Biochemist: How does a nanobody grip a surface that mixes charged and hydrophobic side chains on strands with loops rich in proline and aromatic rings? Burying a charge costs its hydration, while hydrophobic patches need a close fit. That is the problem posed by this DUF2251 domain-containing protein from Alphaproteobacteria.

The target is: MIGETVRFTASDGKCAIVIEDDGRVGYAYLLDSRGEICGDVWLYNRCPAPDVPEWHDPSGAPFANPLAYVQCCTEFRFPNSSADIDIDWACEDGACLARIFMKKKLVAVLKNGAKPGWALLAKKDGPLAKSLK

The starting nanobody is: DVQLVESGGGSVQAGGSLRLSCAASGRTSNITTTAWFRQAPGKEREFVVAIKLSTGYTSYADSVKGRFTISVDNAKDTVYLQMNSLKPEDTAVYYCAARRLDASLNVFTYYWGLGTQVTVSS

Co-folded model of the target and the binder:
């Protein structure tokens, strides 16, 4: 996964997930049938969580989530490749929903129009991810 | 390709206000982050403000907090910077920058505008 951007497409072609891992941070993007981003979520920091927000430099995007918004999960393991990632798709009232599993652990949920989505490693709701409950 | 065009710069006396615009054209879908930078003569370019477009999350440089406000008009693919209580130290060329996902190629790319001059006289 490090240094990779990978795509997962629903069997009906109506939505897709793009996962970006630059070796510092992981992000997921939900794409609609036109290929437009309709949801996103921070997944994890590979880097140490910063004390202050990083978005002061747009060339440094995607941003790490600050320490106050990050929690440990002993069952979470970083993906080594796209083979470790499974997407469970749903559709509710024409809205795509995706559940992202990494090494069989639910890590994130994205839904069309929900910006941000929900992440396992989010300690509390923040601008990059909501807490997954 | 995306083209970013800044406008709204000009000259103003200290304590005055200006509103900058950054209009995006071309392949503007999937811009994820928009930011403003500035560069004064003889100085390195410095960060002013960024916004994550999906959430509206914003971060301001300490030097402009409480004086500058970023906002977005999604219908016009335009980002604004309202600059209030301007100081001579705010004199610079202001640049807009954006990060975009090309969904067909799975590639993130960065774009910069050519800049707009802001001059604040005491």
């Amino acid at each position: 996964m490090i240094g990779e951007t990978v795509r997962f497409t629903a069997s009906d072609g109506k939505c897709a997930i793009v996962i970006e891992d630059d070796g510092r941070v992981g992000y997921a993007y939900l794409l609609d049938s036109r290929g437009e981003i309709c949801g996103d979520v921070w997944l994890y920091n590979r880097c140490p969580a910063p004390d202050v927000p990083e978005w002061h430099d747009p060339s440094g995007a995607p941003f790490a989530n600050p320490l106050a918004y990050v929690q440990c999960c002993t069952e979470f393991r970083f993906p080594n490749s796209s083979a470790d990632i499974d997407i469970d798709w749903a559709c509710e009232d024409g809205a795509c929903l995706a559940r992202i599993f990494m090494k069989k652990k639910l890590v994130a949920v994205l839904k069309n129009g929900a910006k941000p989505g929900w992440a396992l490693l989010a300690k509390k709701d923040g601008p990059l991810a909501k807490s997954l409950k | 390709d995306v083209q970013l065009v800044e406008s709204g710069g000009g000259s103003v006396q200290a304590g005055g206000s200006l509103r900058l615009s950054c209009a995006a054209s071309g392949r503007t879908s999937n811009i994820t982050t928009t930011a403003w930078f500035r560069q004064a003569p003889g100085k390195e370019r410095e960060f002013v403000v960024a916004i994550k477009l999906s959430t509206g999350y914003t971060s301001y440089a300490d030097s402009v907090k409480g004086r500058f406000t970023i906002s977005v008009d999604n219908a016009k693919d335009t980002v604004y910077l309202q600059m209030n209580s301007l100081k001579p130290e705010d004199t610079a060329v202001y640049y807009c920058a954006a990060r975009r996902l090309d969904a067909s190629l799975n590639v993130f790319t960065y774009y910069w505008g050519l800049g707009t001059q802001v001059t604040v006289s005491s």

Structural biologist: All the structures and binding changes here come from a computer model judging predicted interfaces, not from measurement. Numbering runs sequentially along each chain rather than by an antibody scheme. Each trial mutates the best binder so far, the incumbent, and is compared with it.

Biochemist: Trial 1 combines T55→V in CDR2 with A103→V, T109→Y and Y110→K in CDR3. How does it fare?

Structural biologist: It underperforms in silico. Originally, binder T55 and Y110 hydrogen-bond to the backbone of target P127 and A61, respectively, binder A103 bonds through its backbone to target R7, and binder T109 has no steady partner. Valine lacks threonine's hydroxyl, which may matter, but the variant has no reliable pose to inspect.

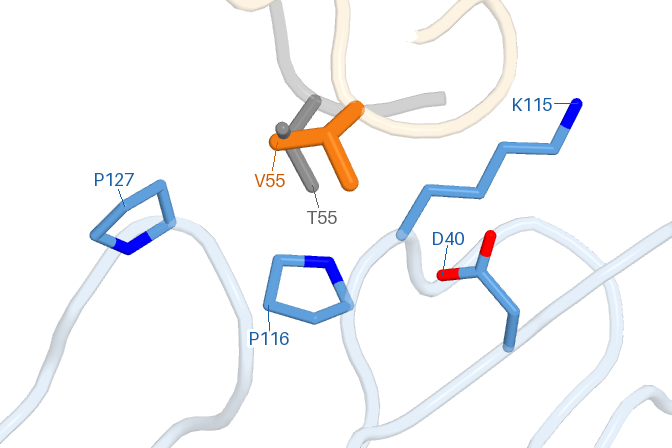
T55→V beside target D40, K115, P116 and P127, with the old side chain gray, the new one orange and target residues blue. These views use one predicted model apiece and draw its polar contacts as dashes; only those that persist from model to model count as bonds in the text.

Biochemist: What about trial 2, Y57→K alone in CDR2?

Structural biologist: That is a predicted loss. The tyrosine lies against target W55 and P127. The lysine variant cannot be placed confidently, but a flexible, charged chain is plausibly a poor substitute for a ring between those nonpolar surfaces.

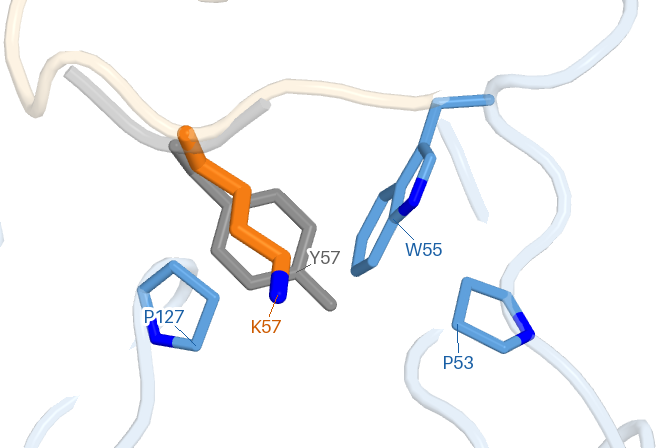
Y57→K near target P53, W55 and P127.

Biochemist: Trial 3 makes T33→H in CDR1, plus R99→N and L101→A in CDR3. What happens?

Structural biologist: The predicted loss is large. In the incumbent, binder T33 touches target F63, binder R99 forms a salt bridge with target E20, and binder L101 meets target I37. Removing the charge or trimming the leucine could each hurt, though the new pose is uncertain.

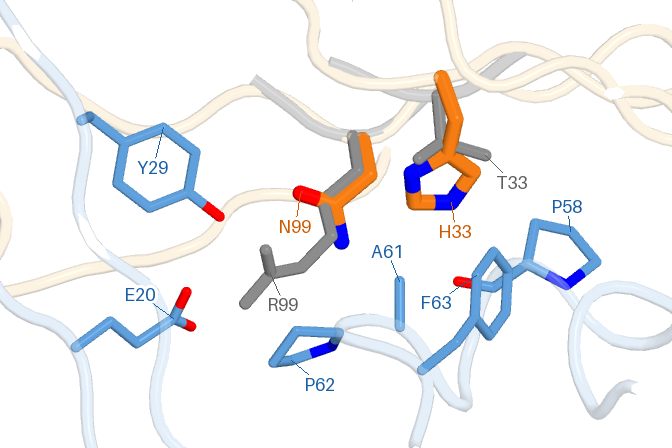
R99→N and T33→H, overlaid on the earlier pose, near target E20, Y29, A61 and F63.

Biochemist: And trial 4, with K52→I and T55→D in CDR2, and R99→K and A103→E in CDR3?

Structural biologist: It outperforms by a wide margin in silico, and all four mutations carry forward. Binder position 52 trades a salt bridge with target D40 for hydrophobic contact with target F63. Binder K99 keeps the bridge to target E20, while touching target W55 and bonding to the backbone of target G60. Binder E103 adds contact with target G35, whereas binder D55 only grazes the threonine's former partners. Binder T33 and A35 also reach target W55 now. Better enclosure of the target's aromatic loop is a likely explanation, but no single mutation can claim it.

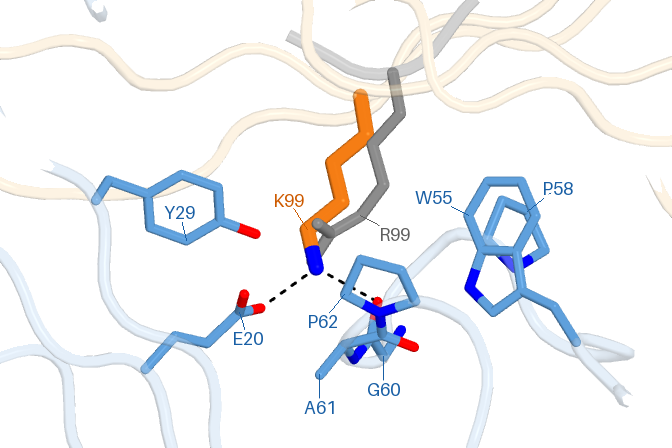
R99→K among target E20, Y29, W55, G60 and A61.

Biochemist: Trial 5 has S54→D in CDR2, with K99→R, N106→D and Y110→S in CDR3. The result?

Structural biologist: A large predicted loss, with no dependable pose. Binder S54 normally hydrogen-bonds to target D40, so aspartate could bring like charges together. Serine would also struggle to replace binder Y110 against target P58 and S59. The changes at 99 and 106 disturb other polar contact sites, so blame stays unassigned.

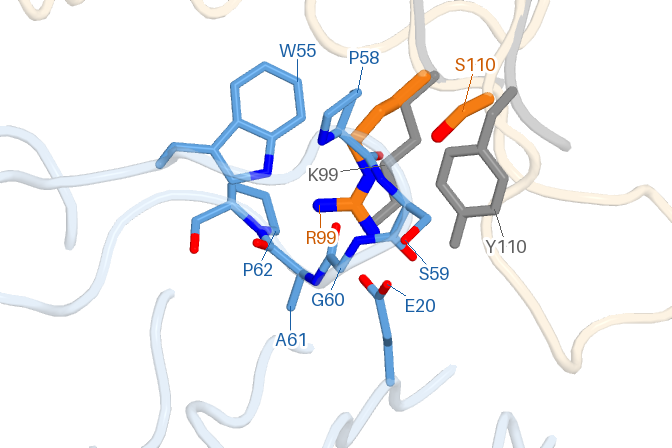
K99→R and Y110→S, overlaid on the earlier pose, near target E20, W55, P58 and S59.

Biochemist: How does trial 6 do, with N30→Q in CDR1, and Y57→K and S59→W in CDR2?

Structural biologist: It underperforms heavily in silico. Binder N30 bonds to the backbone of target G35 and I37, while binder Y57 and S59 both rest on target P53 and F63. A longer amide, a lost ring or added bulk might spoil these fits, but the variant's placement is unresolved.

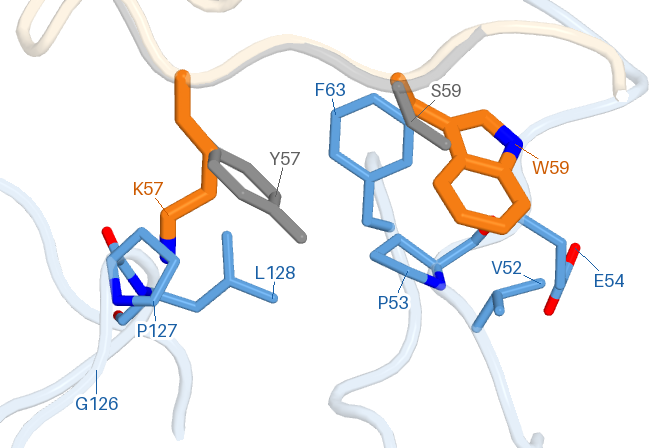
S59→W and Y57→K, overlaid on the earlier pose, near target P53, F63, P127 and L128.

Biochemist: Trial 7 is T32→V in CDR1. What does that do?

Structural biologist: It brings a large predicted loss. Threonine sits against target Y29, whereas valine keeps no steady contact, and contacts elsewhere with target W55, H56 and P58 disappear. The two side chains are nearly the same size, so I suspect the hydroxyl helps position this binder loop.

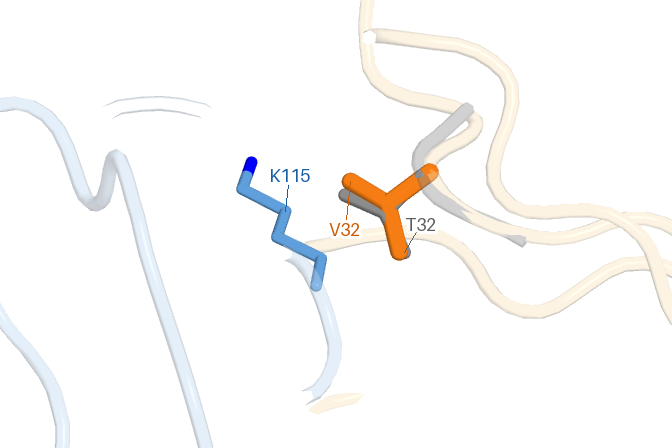
T32→V, with the old binder overlaid on the new pose and target K115 drawn.

Biochemist: Trial 8 is N106→Y in CDR3. How does it compare?

Structural biologist: It outperforms in silico and becomes the incumbent. Asparagine's hydrogen bond to the backbone of target T5 goes, as does the backbone bond from binder E103 to target R7. However, the tyrosine still touches target R7 and extends to target V18 and L31. Covering that hydrophobic strand surface probably repays the lost bonds.

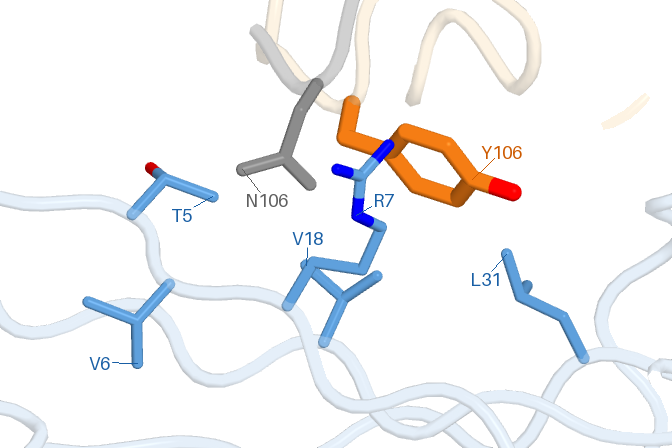
N106→Y beside target T5, R7, V18 and L31.

Biochemist: In trial 9, I52→L in CDR2 joins L101→G, Y106→L and F108→V in CDR3. What follows?

Structural biologist: A steep predicted loss. Binder I52 contacts target P62 and F63, and the three CDR3 side chains together cover target V18, Y29, L31 and their neighbours. Shrinking all three presumably strips away much of that cover, although no trustworthy pose emerges.

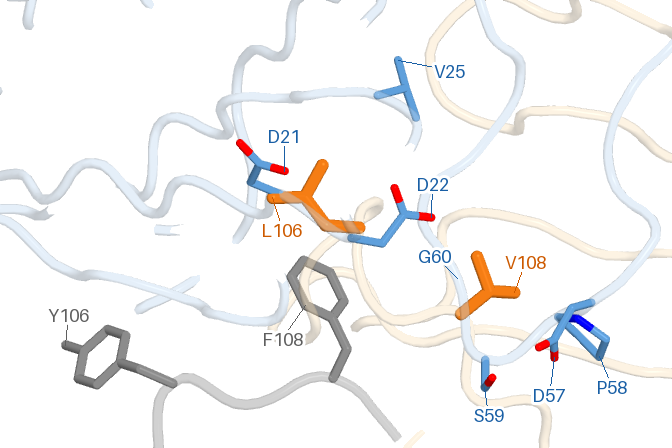
Y106→L and F108→V, overlaid on the earlier pose, with target D21, D22, V25 and P58 drawn.

Biochemist: What of trial 10, A50→G and S59→W in CDR2 with L101→F in CDR3?

Structural biologist: In silico, it underperforms badly. Glycine nearly loses the alanine's contact with target W55 and F63. Tryptophan adds target V52, and phenylalanine keeps the leucine's partners, yet binder T32, K99 and Y110 each lose a contact. The missing methyl or the extra bulk may unsettle the surrounding fit.

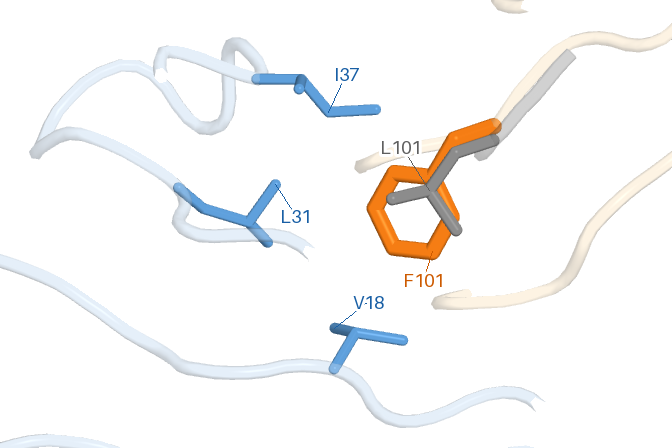
L101→F beside target V18, L31 and I37.

Biochemist: Trial 11 brings S54→Y, Y57→M and S59→L in CDR2, and L101→I in CDR3. Where does it land?

Structural biologist: At a large predicted loss. Binder Y54 touches more of the target but gives up serine's hydrogen bond to target D40, and binder D55 now sits near that like charge. Methionine retains only target P127 of the tyrosine's partners, and isoleucine loses target V18 and L31. Binder L59 still meets target P53 and F63. Wider contact at one position apparently cannot offset the rest.

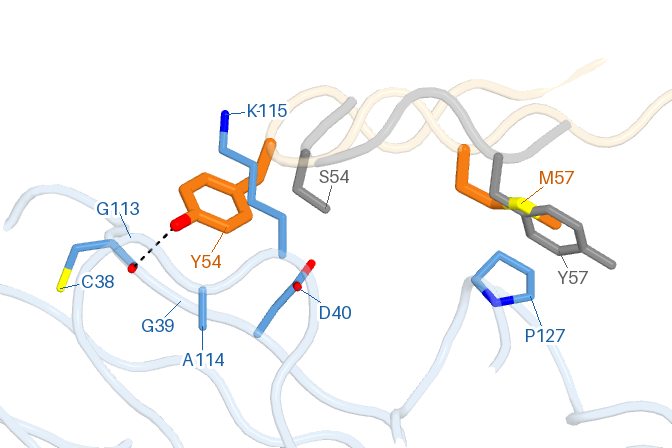
S54→Y and Y57→M near target C38, D40, K115 and P127.

Biochemist: And trial 12, D55→V in CDR2 with L101→F and Y110→W in CDR3?

Structural biologist: It underperforms sharply in silico, with no clear pose. Binder D55 hardly engages the target, while binder L101 and Y110 lie against the strand patch and target P58, respectively. Larger rings might crowd those sites, but the contacts do not settle it.

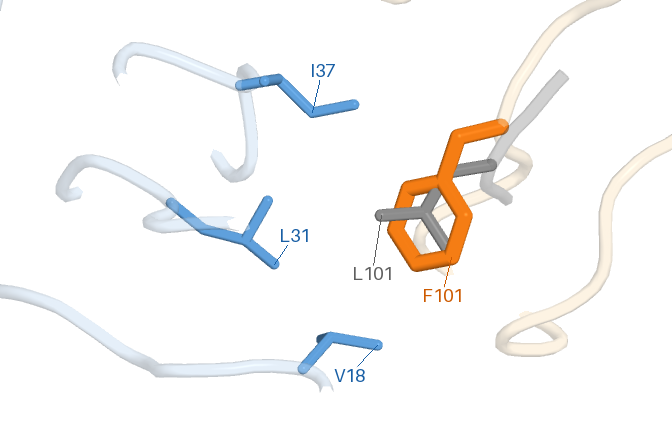
L101→F with target V18, L31 and I37.

Biochemist: Trial 13 makes T33→I in CDR1, and Y106→N and V107→K in CDR3. How does it go?

Structural biologist: It gives a predicted gain and becomes the incumbent. Binder I33 keeps target W55 and adds target P62. Binder N106 gives up the tyrosine's hydrophobic reach but regains its bond to target T5, and the backbone bond from binder E103 to target R7 returns. Neither residue at binder position 107 makes steady contact. Tighter packing on the loop is plausible, but the isoleucine is not tested alone.

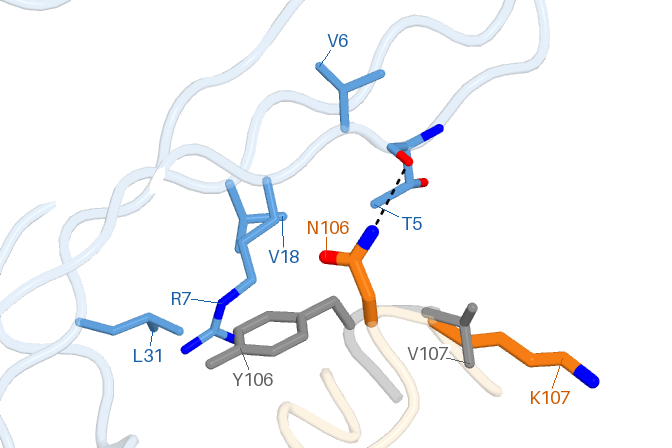
Y106→N and V107→K, with target T5, R7, V18 and L31.

Biochemist: What happens in trial 14, F108→I in CDR3?

Structural biologist: The model shows a large predicted loss. Phenylalanine spans target T5, E20 and Y29, whereas isoleucine reaches only E20. Contacts elsewhere with target E54, G60 and P62 also fall away, suggesting that the broad ring helps seat the whole binder.

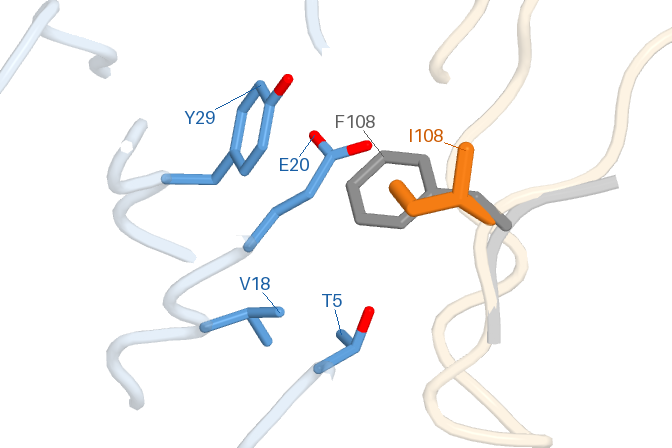
F108→I near target T5, V18, E20 and Y29.

Biochemist: Trial 15 spans all three CDRs with I33→L, S59→Y, L101→S and E103→T. Its outcome?

Structural biologist: It underperforms by far in silico. Serine would poorly replace binder L101 against target V18, L31 and I37, and tyrosine may be too big where binder S59 meets target P53. Both are inferences, since the variant cannot be positioned reliably.

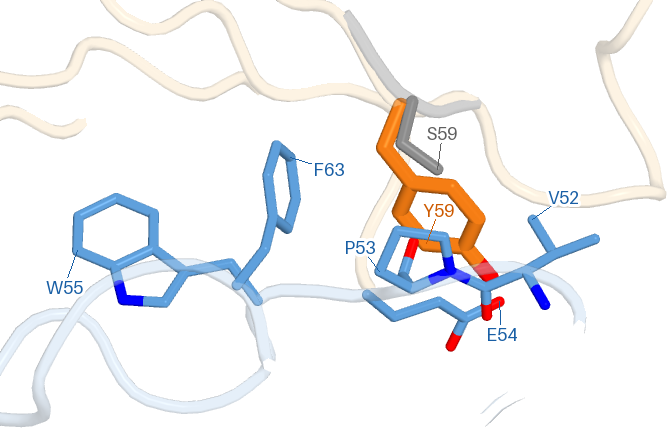
S59→Y, overlaid on the earlier pose, near target V52, P53, W55 and F63.

Biochemist: How about trial 16, with T32→V in CDR1, D55→V in CDR2, and K99→R and E103→A in CDR3?

Structural biologist: A large predicted loss, and the pose shifts. Binder V55 gains contact with target K115 and P116, but binder V32 only brushes target Y29. Arginine keeps the bridge to target E20 while losing target W55 and G60, and alanine loses target G35. Binder I33 and A35 also leave target W55, so the salt bridge alone seems insufficient to hold the arrangement.

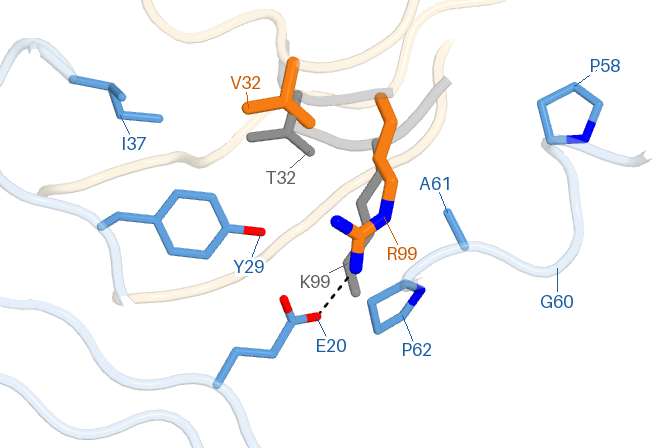
K99→R and T32→V near target E20, Y29, I37, G60 and A61.

Biochemist: Which design comes out best overall?

Structural biologist: The one from trial 13, which carries T33→I, K52→I, T55→D, R99→K, A103→E and V107→K. It far outperforms the start in silico, and its interface is confidently predicted.

Its sequence is: DVQLVESGGGSVQAGGSLRLSCAASGRTSNITITAWFRQAPGKEREFVVAIILSDGYTSYADSVKGRFTISVDNAKDTVYLQMNSLKPEDTAVYYCAAKRLDESLNKFTYYWGLGTQVTVSS

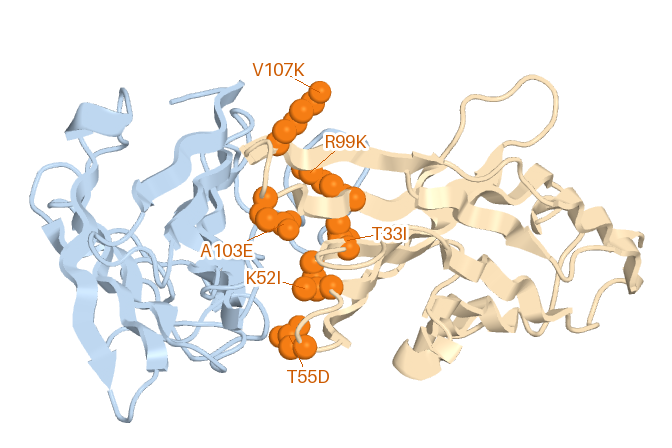
The whole final complex, with the target pale blue, the binder pale orange and side chains that differ from the start as orange spheres.

Biochemist: So what does this target want from a binder?

Structural biologist: The predictions favor compact hydrophobic side chains around target W55, P62 and F63, supplied by binder I33, A35, A50 and I52, with binder framework rings F37 and F47 also on the tryptophan. They favor a lysine at binder position 99 that links target E20 to that loop, and a leucine at 101 over target V18, L31 and I37. Small polar binder residues N30, S54 and S59 supply hydrogen bonds. These preferences rest on modelled contacts and grouped mutations.

Single mutations give firmer support for threonine at binder position 32 and aromatic rings at 57 and 108. Tyrosine is favored at 106 on its own, though the best design has asparagine. The predictions argue against losing that threonine or those two rings and, more tentatively, against bulk at binder position 59, a small residue at 101 or an acid beside target D40.